Designing a minibinder against an anti-anti-sigma regulatory factor

The target was an anti-anti-sigma regulatory factor from Terracoccus luteus, or possibly one domain of it.

Target sequence: MPDRATRTPTGHPTGRPTPPDGPDERVGGRRPVHPTMTTVLDDGPPRLLHVRGRVDGATASTLGEQIDEASRRGFYRLHLDLTGVDELADEAVAALRRAHRDHAAHSTELSVLTAAGTEVDEIVAAAGLPRTPVSVAG

Its site comprised a strand from Thr36 to Asp42, the loop preceding it, a helix bearing Thr62, Gln66 and Glu69, and neighboring strands and loops. All structures and binding outcomes described here were computed, and none was measured.

The 84-residue starting binder: MKYRLKRKPTVLDNGDIRFEYYRGDDAPNADPKDKDNRRVLIGQATFSKDTPIEEVFESFERVLEEVIREYNFGLFTMDYKYRD

Co-folded model of the target and the binder:
């Protein structure tokens, strides 16, 4: 039986990453950047597209492209998770309407999840789009 | 699971910069003309054009991996049932 307890370890991690010291200073005096919007596809089954951040006039076309790619323009059923979305502008609603029509044309479901009681949930509902509001902890 | 960054970001019409993240190994002999042999796109992050490009390059891979890990680890456990 090989004895691994006697191997010389290569330089250990000496600990967890150390948080920055002192007042809210960053490496090089810069803050970490955050994207306007991110999407993550879990290609399942079920296919689930998670969206986070702001879906505004600058990012709405990207959301539409991600939905189109994930569902093959409505050919595959898709779960669209908007529970992490902070803003849903008119251009984003238009992209969702287009996706809804594409799924209807293929008789496939586009299941939209929203965070219950948020402005985004109200916007999707007011647009007449089917959605499933969910309770988000906290 | 193995994720790969598309090497060239996409510059959007409004000047914003989009990075894309894929799952799957590179095929060493993948034919770029073969549209059926594409990698699976699993995520993207779009950054404002006002963000200094050096800061974007320093951040994007970490941001995408963190978001993907967050969804794989915790967000899918929200109290919701999927109906097929």
């Amino acid at each position: 039986m090989p004895d691994r307890a006697t191997r010389t370890p290569t330089g250990h991690p000496t600990g967890r990453p150390t948080p920055p010291d002192g007042p809210d200073e960053r490496v090089g005096g810069r803050r970490p950047v955050h994207p306007t919007m991110t999407t993550v596809l879990d290609d399942g089954p079920p296919r689930l597209l998670h969206v986070r951040g702001r879906v505004d006039g600058a990012t709405a076309s990207t959301l539409g492209e991600q939905i189109d790619e994930a569902s093959r323009r409505g050919f595959y059923r898709l779960h669209l998770d908007l529970t992490g979305v902070d803003e849903l502008a008119d251009e984003a609603v238009a992209a969702l309407r287009r996706a809804h029509r594409d799924h209807a044309a293929h008789s496939t479901e586009l299941s939209v999840l929203t965070a219950a009681g948020t402005e985004v949930d109200e916007i999707v509902a007011a647009a007449g789009l089917p959605r499933t509001p969910v309770s988000v902890a906290g | 699971m193995k994720y790969r960054l598309k090497r060239k970001p996409t510059v959007l019409d409004n000047g914003d910069i989009r990075f894309e993240y894929y799952r799957g190994d590179d095929a060493p002999n993948a034919d770029p003309k073969d549209k059926d042999n594409r990698r699976v796109l699993i995520g993207q992050a779009t950054f404002s054009k006002d963000t200094p490009i050096e800061e974007v390059f320093e951040s994007f891979e970490r941001v995408l991996e963190e978001v993907i890990r967050e969804y794989n680890f915790g967000l899918f456990t929200m109290d919701y049932k999927y109906r097929d």

This binder had no reliably predicted pose. It served as the first reference, meaning the best design so far, on which each trial was built and against which it was judged. Substitutions always refer to the binder.

Trial 1 made E55D in the binder's helix, where Glu55 had no assignable contacts. Predicted affinity was essentially unchanged. Asp55 lay against target Val33, but shortening the acidic side chain brought no evident benefit, and it was not kept.

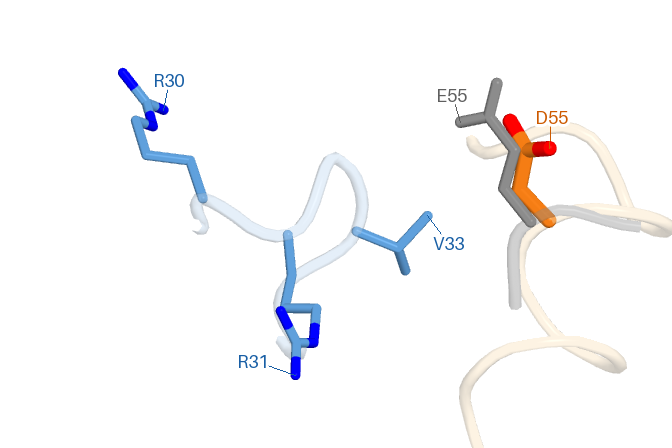
E55D near target Arg30, Arg31 and Val33, with the old side chain gray, the new one orange and target residues blue, as in all close-ups. Dashes in these pictures mark polar contacts in a single prediction; the discussion ignores those that don't recur across predictions.

Trial 2 combined E54P in the helix with Y80W in a loop, neither original residue having defined contacts. The modelled interaction stayed about the same. The binder still lacked a dependable pose, and both substitutions were dropped.

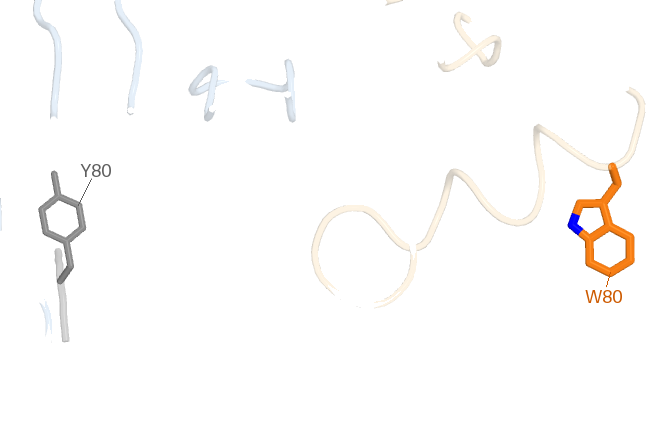
Y80W, with the old binder laid onto the new pose and no target residue near enough to draw.

Trial 3 introduced L12M in a strand and T51S and R83N in loops, again with no known contacts to lose. The modelled interface improved, and this design became the reference. A pose emerged in which Met12 grazed target Ala58 and Thr62, while Ser51 and Asn83 had no consistent partners. Such sparse contacts did not explain the gain or single out a substitution.

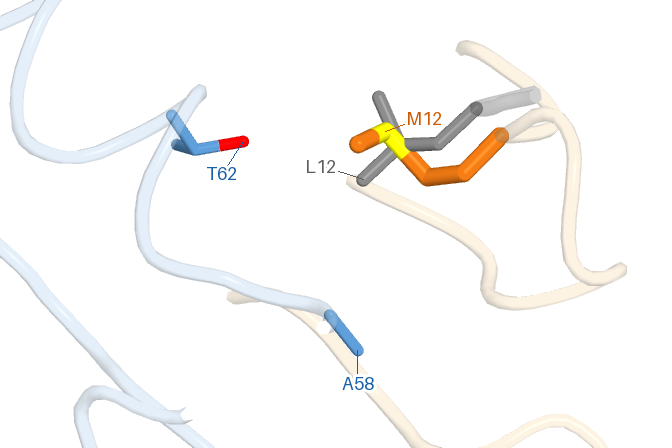
L12M beside target Ala58 and Thr62.

Trial 4 made Q44R in the binder's fourth strand. Gln44 had hydrogen-bonded to target Thr39, including backbone to backbone, and rested on target Thr62 and Gln66. Predicted affinity increased, and Arg44 was carried forward. It preserved the backbone pairing, hydrogen-bonded to Gln66 and formed a salt bridge with target Glu69. A long, positive side chain probably suited this position because it could reach the acid on the target's helix. The pose also shifted, so contacts exchanged elsewhere may have contributed.

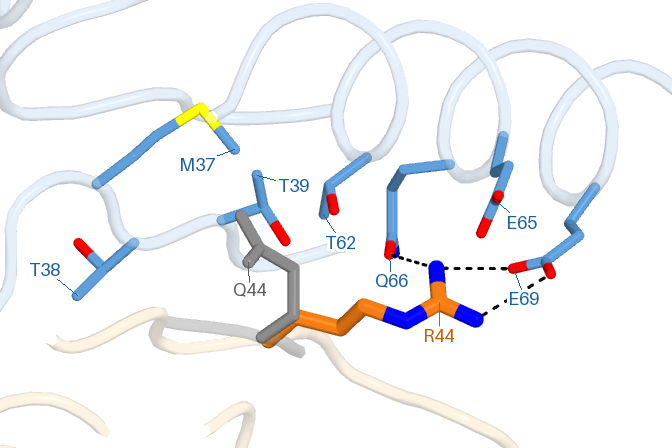
Q44R among target Thr39, Thr62, Gln66 and Glu69.

Trial 5 paired I42V with V63E. Ile42, in the fourth strand, had shared a backbone hydrogen bond with target Leu41, and Val63, in the helix, had packed against target Pro35. The modelled interaction became much weaker, and the pose was no longer reliable. Placing a charge against proline's nonpolar ring was a plausible cost, but the two effects could not be separated here.

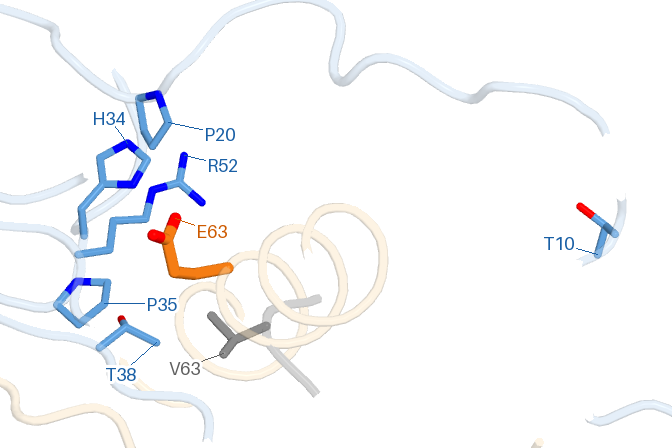
V63E near target Pro35, Thr38 and Arg52.

Trial 6 made E61A at a helix position with no persistent target contact. Predicted affinity decreased sharply, and no dependable pose remained. The interface contacts offered no explanation, although Glu61 may have supported the binder's own fold.

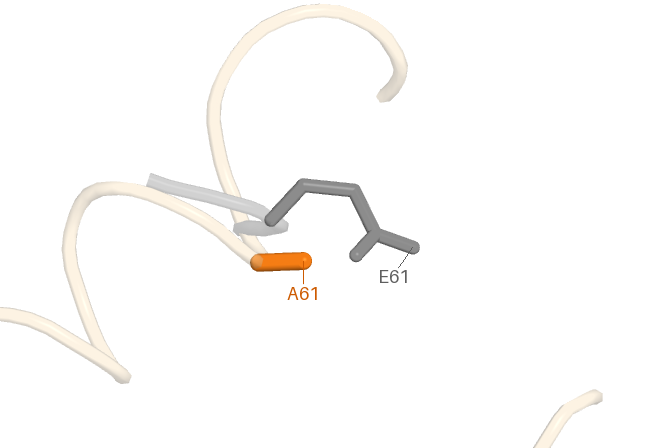
E61A, with no target residue within drawing distance.

Trial 7 tested V63E alone, replacing the valine that sat on target Pro35. The modelled interface deteriorated, and the pose became uncertain. Glutamate was thus unfavorable by itself in this reference, perhaps because it was costly to strip water from a charge there. The loss was smaller than in trial 5, suggesting that I42V had added to that one.

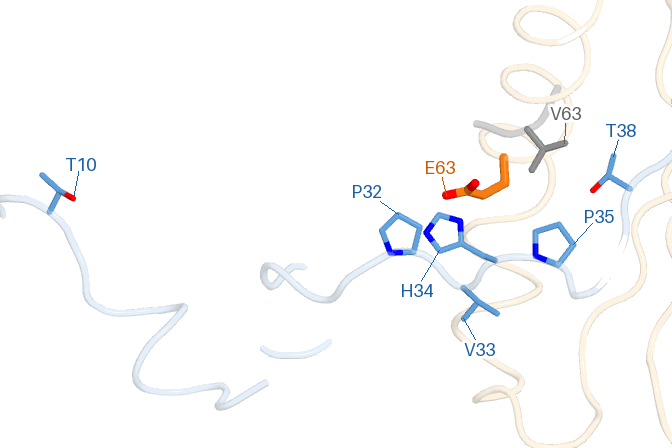
V63E beside target His34, Pro35 and Thr38.

Trial 8 joined I42V to L64W. Binder Ile42 had paired with the backbone of target Leu41, whereas Leu64, in the helix, had no regular partner. The modelled interaction weakened, leaving no trustworthy pose. Either the smaller valine or the bulky tryptophan might have disturbed the binder's internal packing.

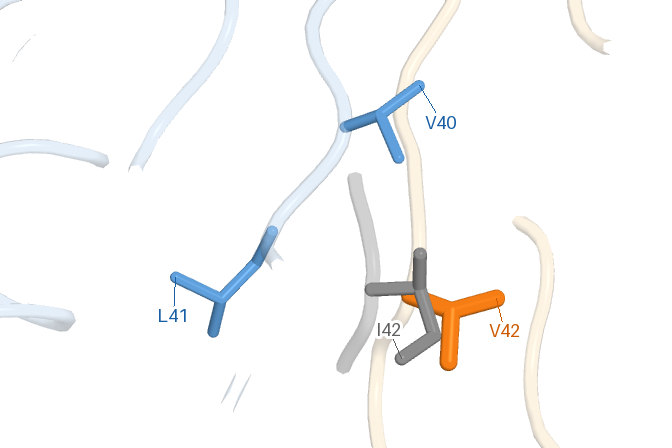
I42V next to target Val40 and Leu41.

Trial 9 combined I42V, A45Y and N83E. Besides the bond from binder Ile42 to target Leu41, Ala45 had packed on target Thr38, and Asn83 had brushed target Pro46 and Arg77. Predicted affinity fell steeply, and the binder could not be placed with confidence. Tyrosine may have crowded the space that alanine filled, though no variant isolated it.

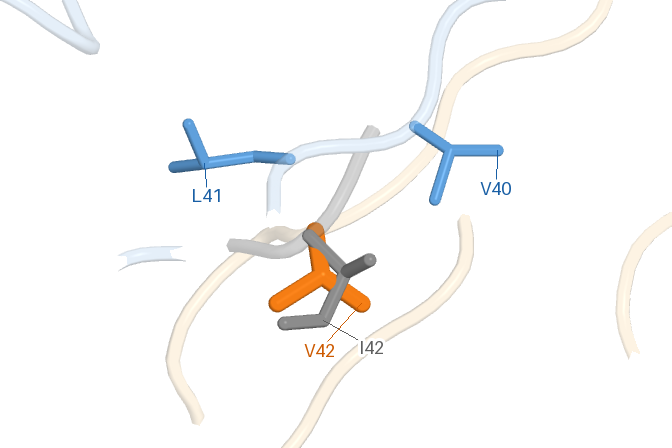
I42V alongside target Val40 and Leu41.

Trial 10 made L5I and T46F. Leu5, in the first strand, had no lasting target contact; Thr46, in the fourth, had paired with the backbone of target Thr36 and Met37 and touched target Thr59. The modelled interaction grew stronger, and both substitutions entered the reference. In a shifted pose, Phe46 retained the pairing and packed against target Met37, Thr62 and Gln66, while Ile5 still had no partner. The ring plausibly filled space between the target's strand and helix, although a contribution from L5I could not be excluded.

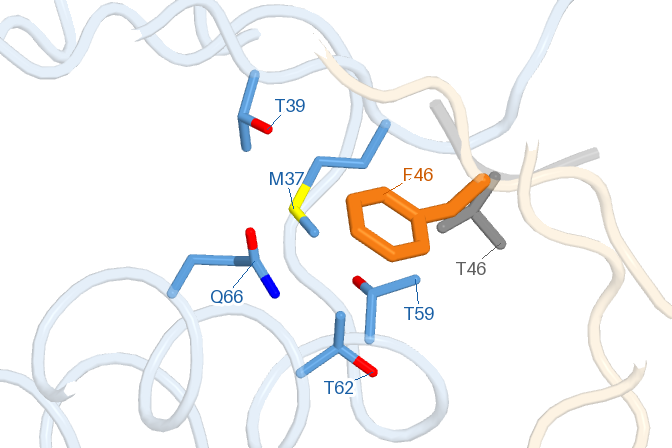
T46F among target Met37, Thr59, Thr62 and Gln66.

Trial 11 made V63E and V67I in the helix, where the valines had rested on target Pro35 and Val40, respectively. The modelled interface deteriorated greatly. Glu63 stayed on Pro35 and formed a salt bridge with target Arg52, and Ile67 touched target Thr38, Val40 and Arg52. However, the pose moved, and binder Glu70 lost its contacts with target Val40 and His50. The new interactions apparently did not repay that rearrangement.

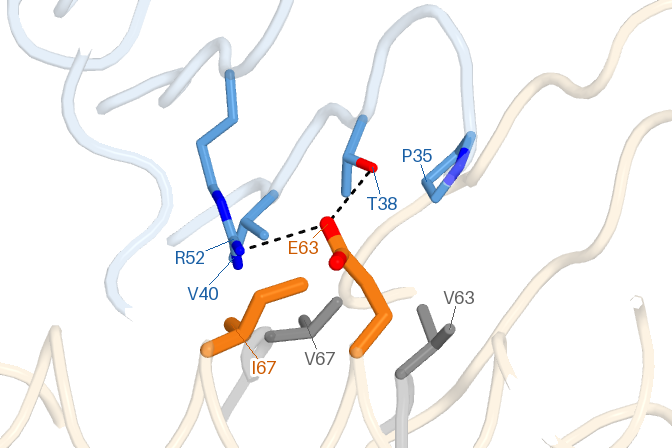
V63E and V67I near target Pro35, Thr38, Val40 and Arg52, with the old binder laid onto the new pose.

Trial 12 coupled T10S, at a strand position without stable target contacts, with V63E at the contact with target Pro35. Predicted affinity decreased substantially. Ser10 had no partner, and Glu63 remained on Pro35 without a salt bridge. Binder Asn14 lost its hydrogen bond to target Ala58, and binder Phe46 left target Gln66. An uncompensated charge and these losses may both have mattered.

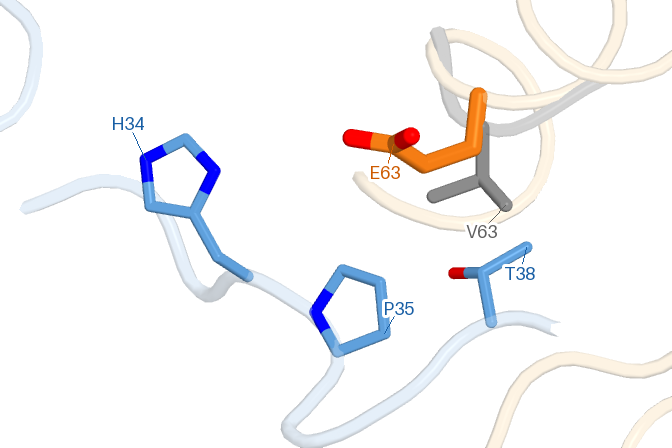
V63E near target His34, Pro35 and Thr38.

Trial 13 made E70I in the helix and D84F at the binder's end. Glu70 had packed on target Val40 and His50, hydrogen-bonded to His50 and formed a salt bridge with target Arg52, but lay close to the like charge of target Asp81. Binder Asp84 had no steady partner. The modelled interface improved, making this the reference. Ile70 packed on Val40, His50 and Arg52, and Phe84 on target Pro45. As the pose shifted, binder Leu75 gained target Pro46 and Leu48, and binder Thr77 paired with the backbone of target Ala137. Relief of repulsion and added nonpolar packing probably outweighed the lost polar bonds, but credit could not be divided between the substitutions.

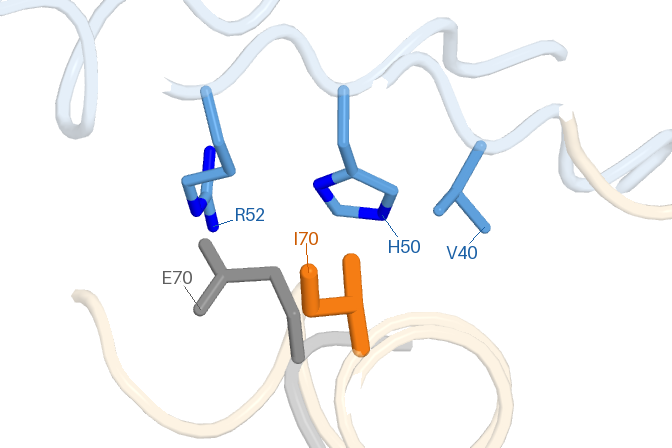
E70I against target Val40, His50 and Arg52, with the old binder laid onto the new pose.

Trial 14 applied I42V and V63E to this reference, at the contacts with target Leu41 and Pro35. The modelled interaction was far weaker. Val42 kept its backbone bond, and Glu63 added a hydrogen bond to target Thr38 and a salt bridge with target Arg52. Yet the pose shifted, and binder Arg62 lost its hydrogen bonds to target Val33 and His34. Local gains again seemed to come at the expense of the wider fit.

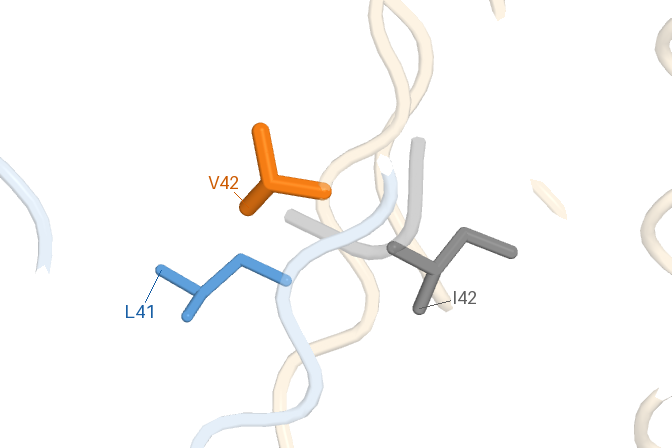
I42V beside target Leu41, with the old binder laid onto the new pose.

Trial 15 combined K33L, at a loop position with no regular target contact, and E55D, where glutamate had packed on target Val33. Predicted affinity held roughly level, and the reference stood. Leu33 found no partner, while Asp55 kept that packing and formed a salt bridge with target Arg30. The bridge may have been too exposed to water to add much.

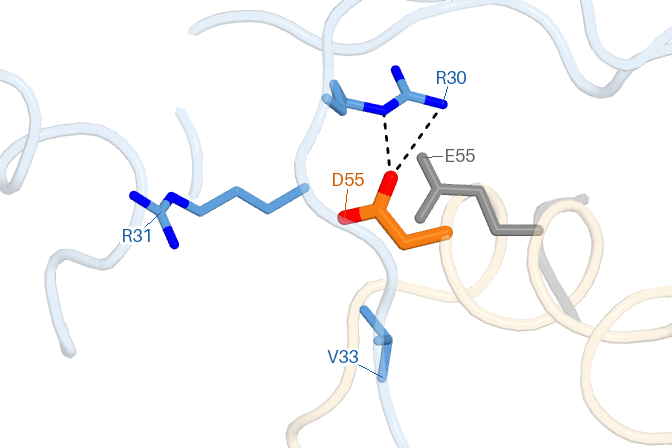
E55D beside target Arg30, Arg31 and Val33.

Trial 16 made K8L and V56A. Lys8, in a loop, had no persistent partner, and Val56, in the helix, had only grazed target Val33. The modelled interface deteriorated markedly. Neither new residue held a target contact, and the pose moved, separating binder Arg62 from target Val33 and His34 and binder Ile70 from target Val40. The effect was probably indirect, perhaps through altered packing within the binder.

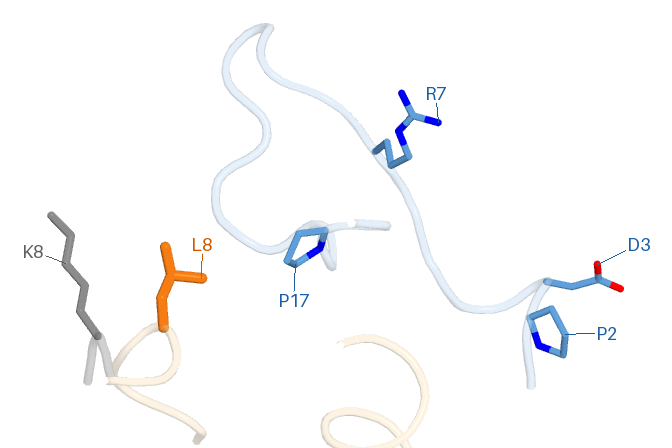
K8L with target Pro2, Asp3, Arg7 and Pro17.

Trial 17 paired N37T, at a loop position lacking steady target contacts, with V63E, where valine had packed on target Pro35. The modelled interaction was about as strong as before, and neither substitution was adopted. Binder Thr37 had no partner, while Glu63 stayed on Pro35 and hydrogen-bonded to target Thr38. Binder Glu66 gained a salt bridge with target Arg52, and binder Arg62 lost its bonds to the target's loop. Gains and losses may have balanced, so the cost of Glu63 seemed to depend on its surroundings.

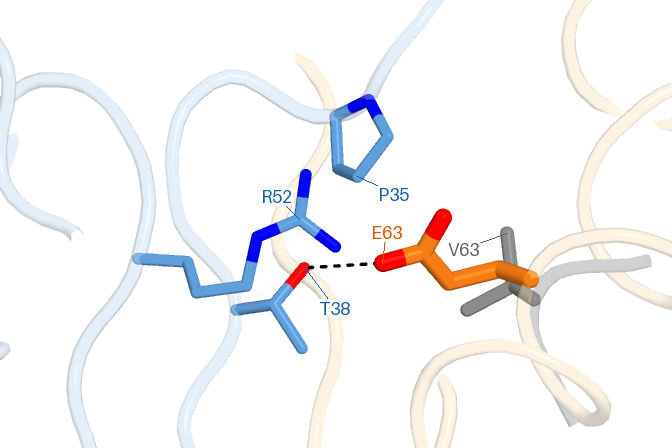
V63E with target Pro35, Thr38 and Arg52.

Trial 18 introduced K8R, V63M and Y71R. Binder Lys8 had no consistent contact, Val63 had packed on target Pro35, and Tyr71, in the helix, had covered target Val40, Leu41 and Asp42. Predicted affinity decreased greatly, and no reliable pose survived. Exchanging an aromatic ring for a charge over a largely nonpolar patch was a plausible cause, though the other substitutions may have shared responsibility.

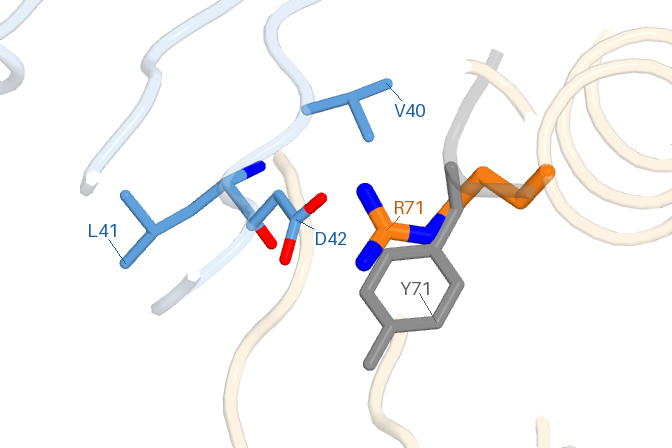
Y71R near target Val40, Leu41 and Asp42, with the variant laid onto the earlier design's pose.

The best design overall came from trial 13 and carried L5I, L12M, Q44R, T46F, T51S, E70I, R83N and D84F. Its modelled interaction was far stronger than that of the starting binder, and its interface was confidently predicted.

Final sequence: MKYRIKRKPTVMDNGDIRFEYYRGDDAPNADPKDKDNRRVLIGRAFFSKDSPIEEVFESFERVLEEVIRIYNFGLFTMDYKYNF

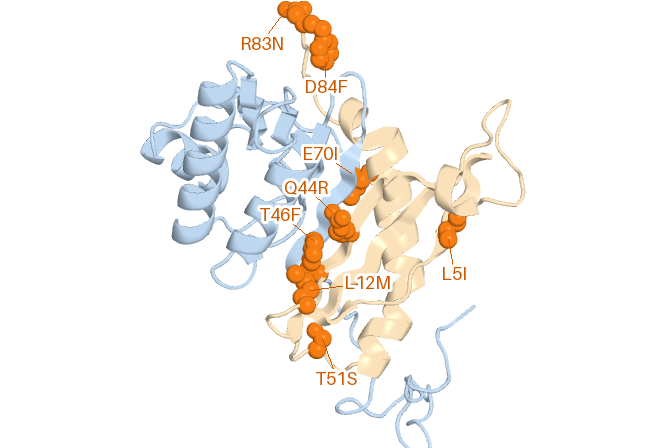
The final complex, with the target pale blue, the binder pale orange and side chains that differ from the start as orange spheres.

The predictions favored a binder strand that paired through positions 42, 44 and 46 with the backbone of target Thr36, Met37, Thr39 and Leu41. Along it, they favored a long, positive side chain at 44 to reach target Glu69 and, less certainly, an aromatic ring at 46 against target Met37, Thr62 and Gln66.

They also favored a largely nonpolar helix face, with binder Val63 on target Pro35, Val67, Ile70 and Tyr71 around target Val40, and Leu75 on target Pro46 and Leu48. At its edge, binder Glu58 and Arg62 made polar contacts with the target's loop. The binder's tail extended the interface, with Met78 and Tyr80 on target Leu113 and Val134, and Phe84 on target Pro45.

The predictions argued against glutamate at binder position 63, which was at best tolerated, and against alanine at 61. More tentatively, they discouraged an acid near target Asp81, shortening binder Ile42 or Val56, enlarging Ala45 and replacing Tyr71 with a charge. A new salt bridge appeared worthwhile only when the surrounding fit held up.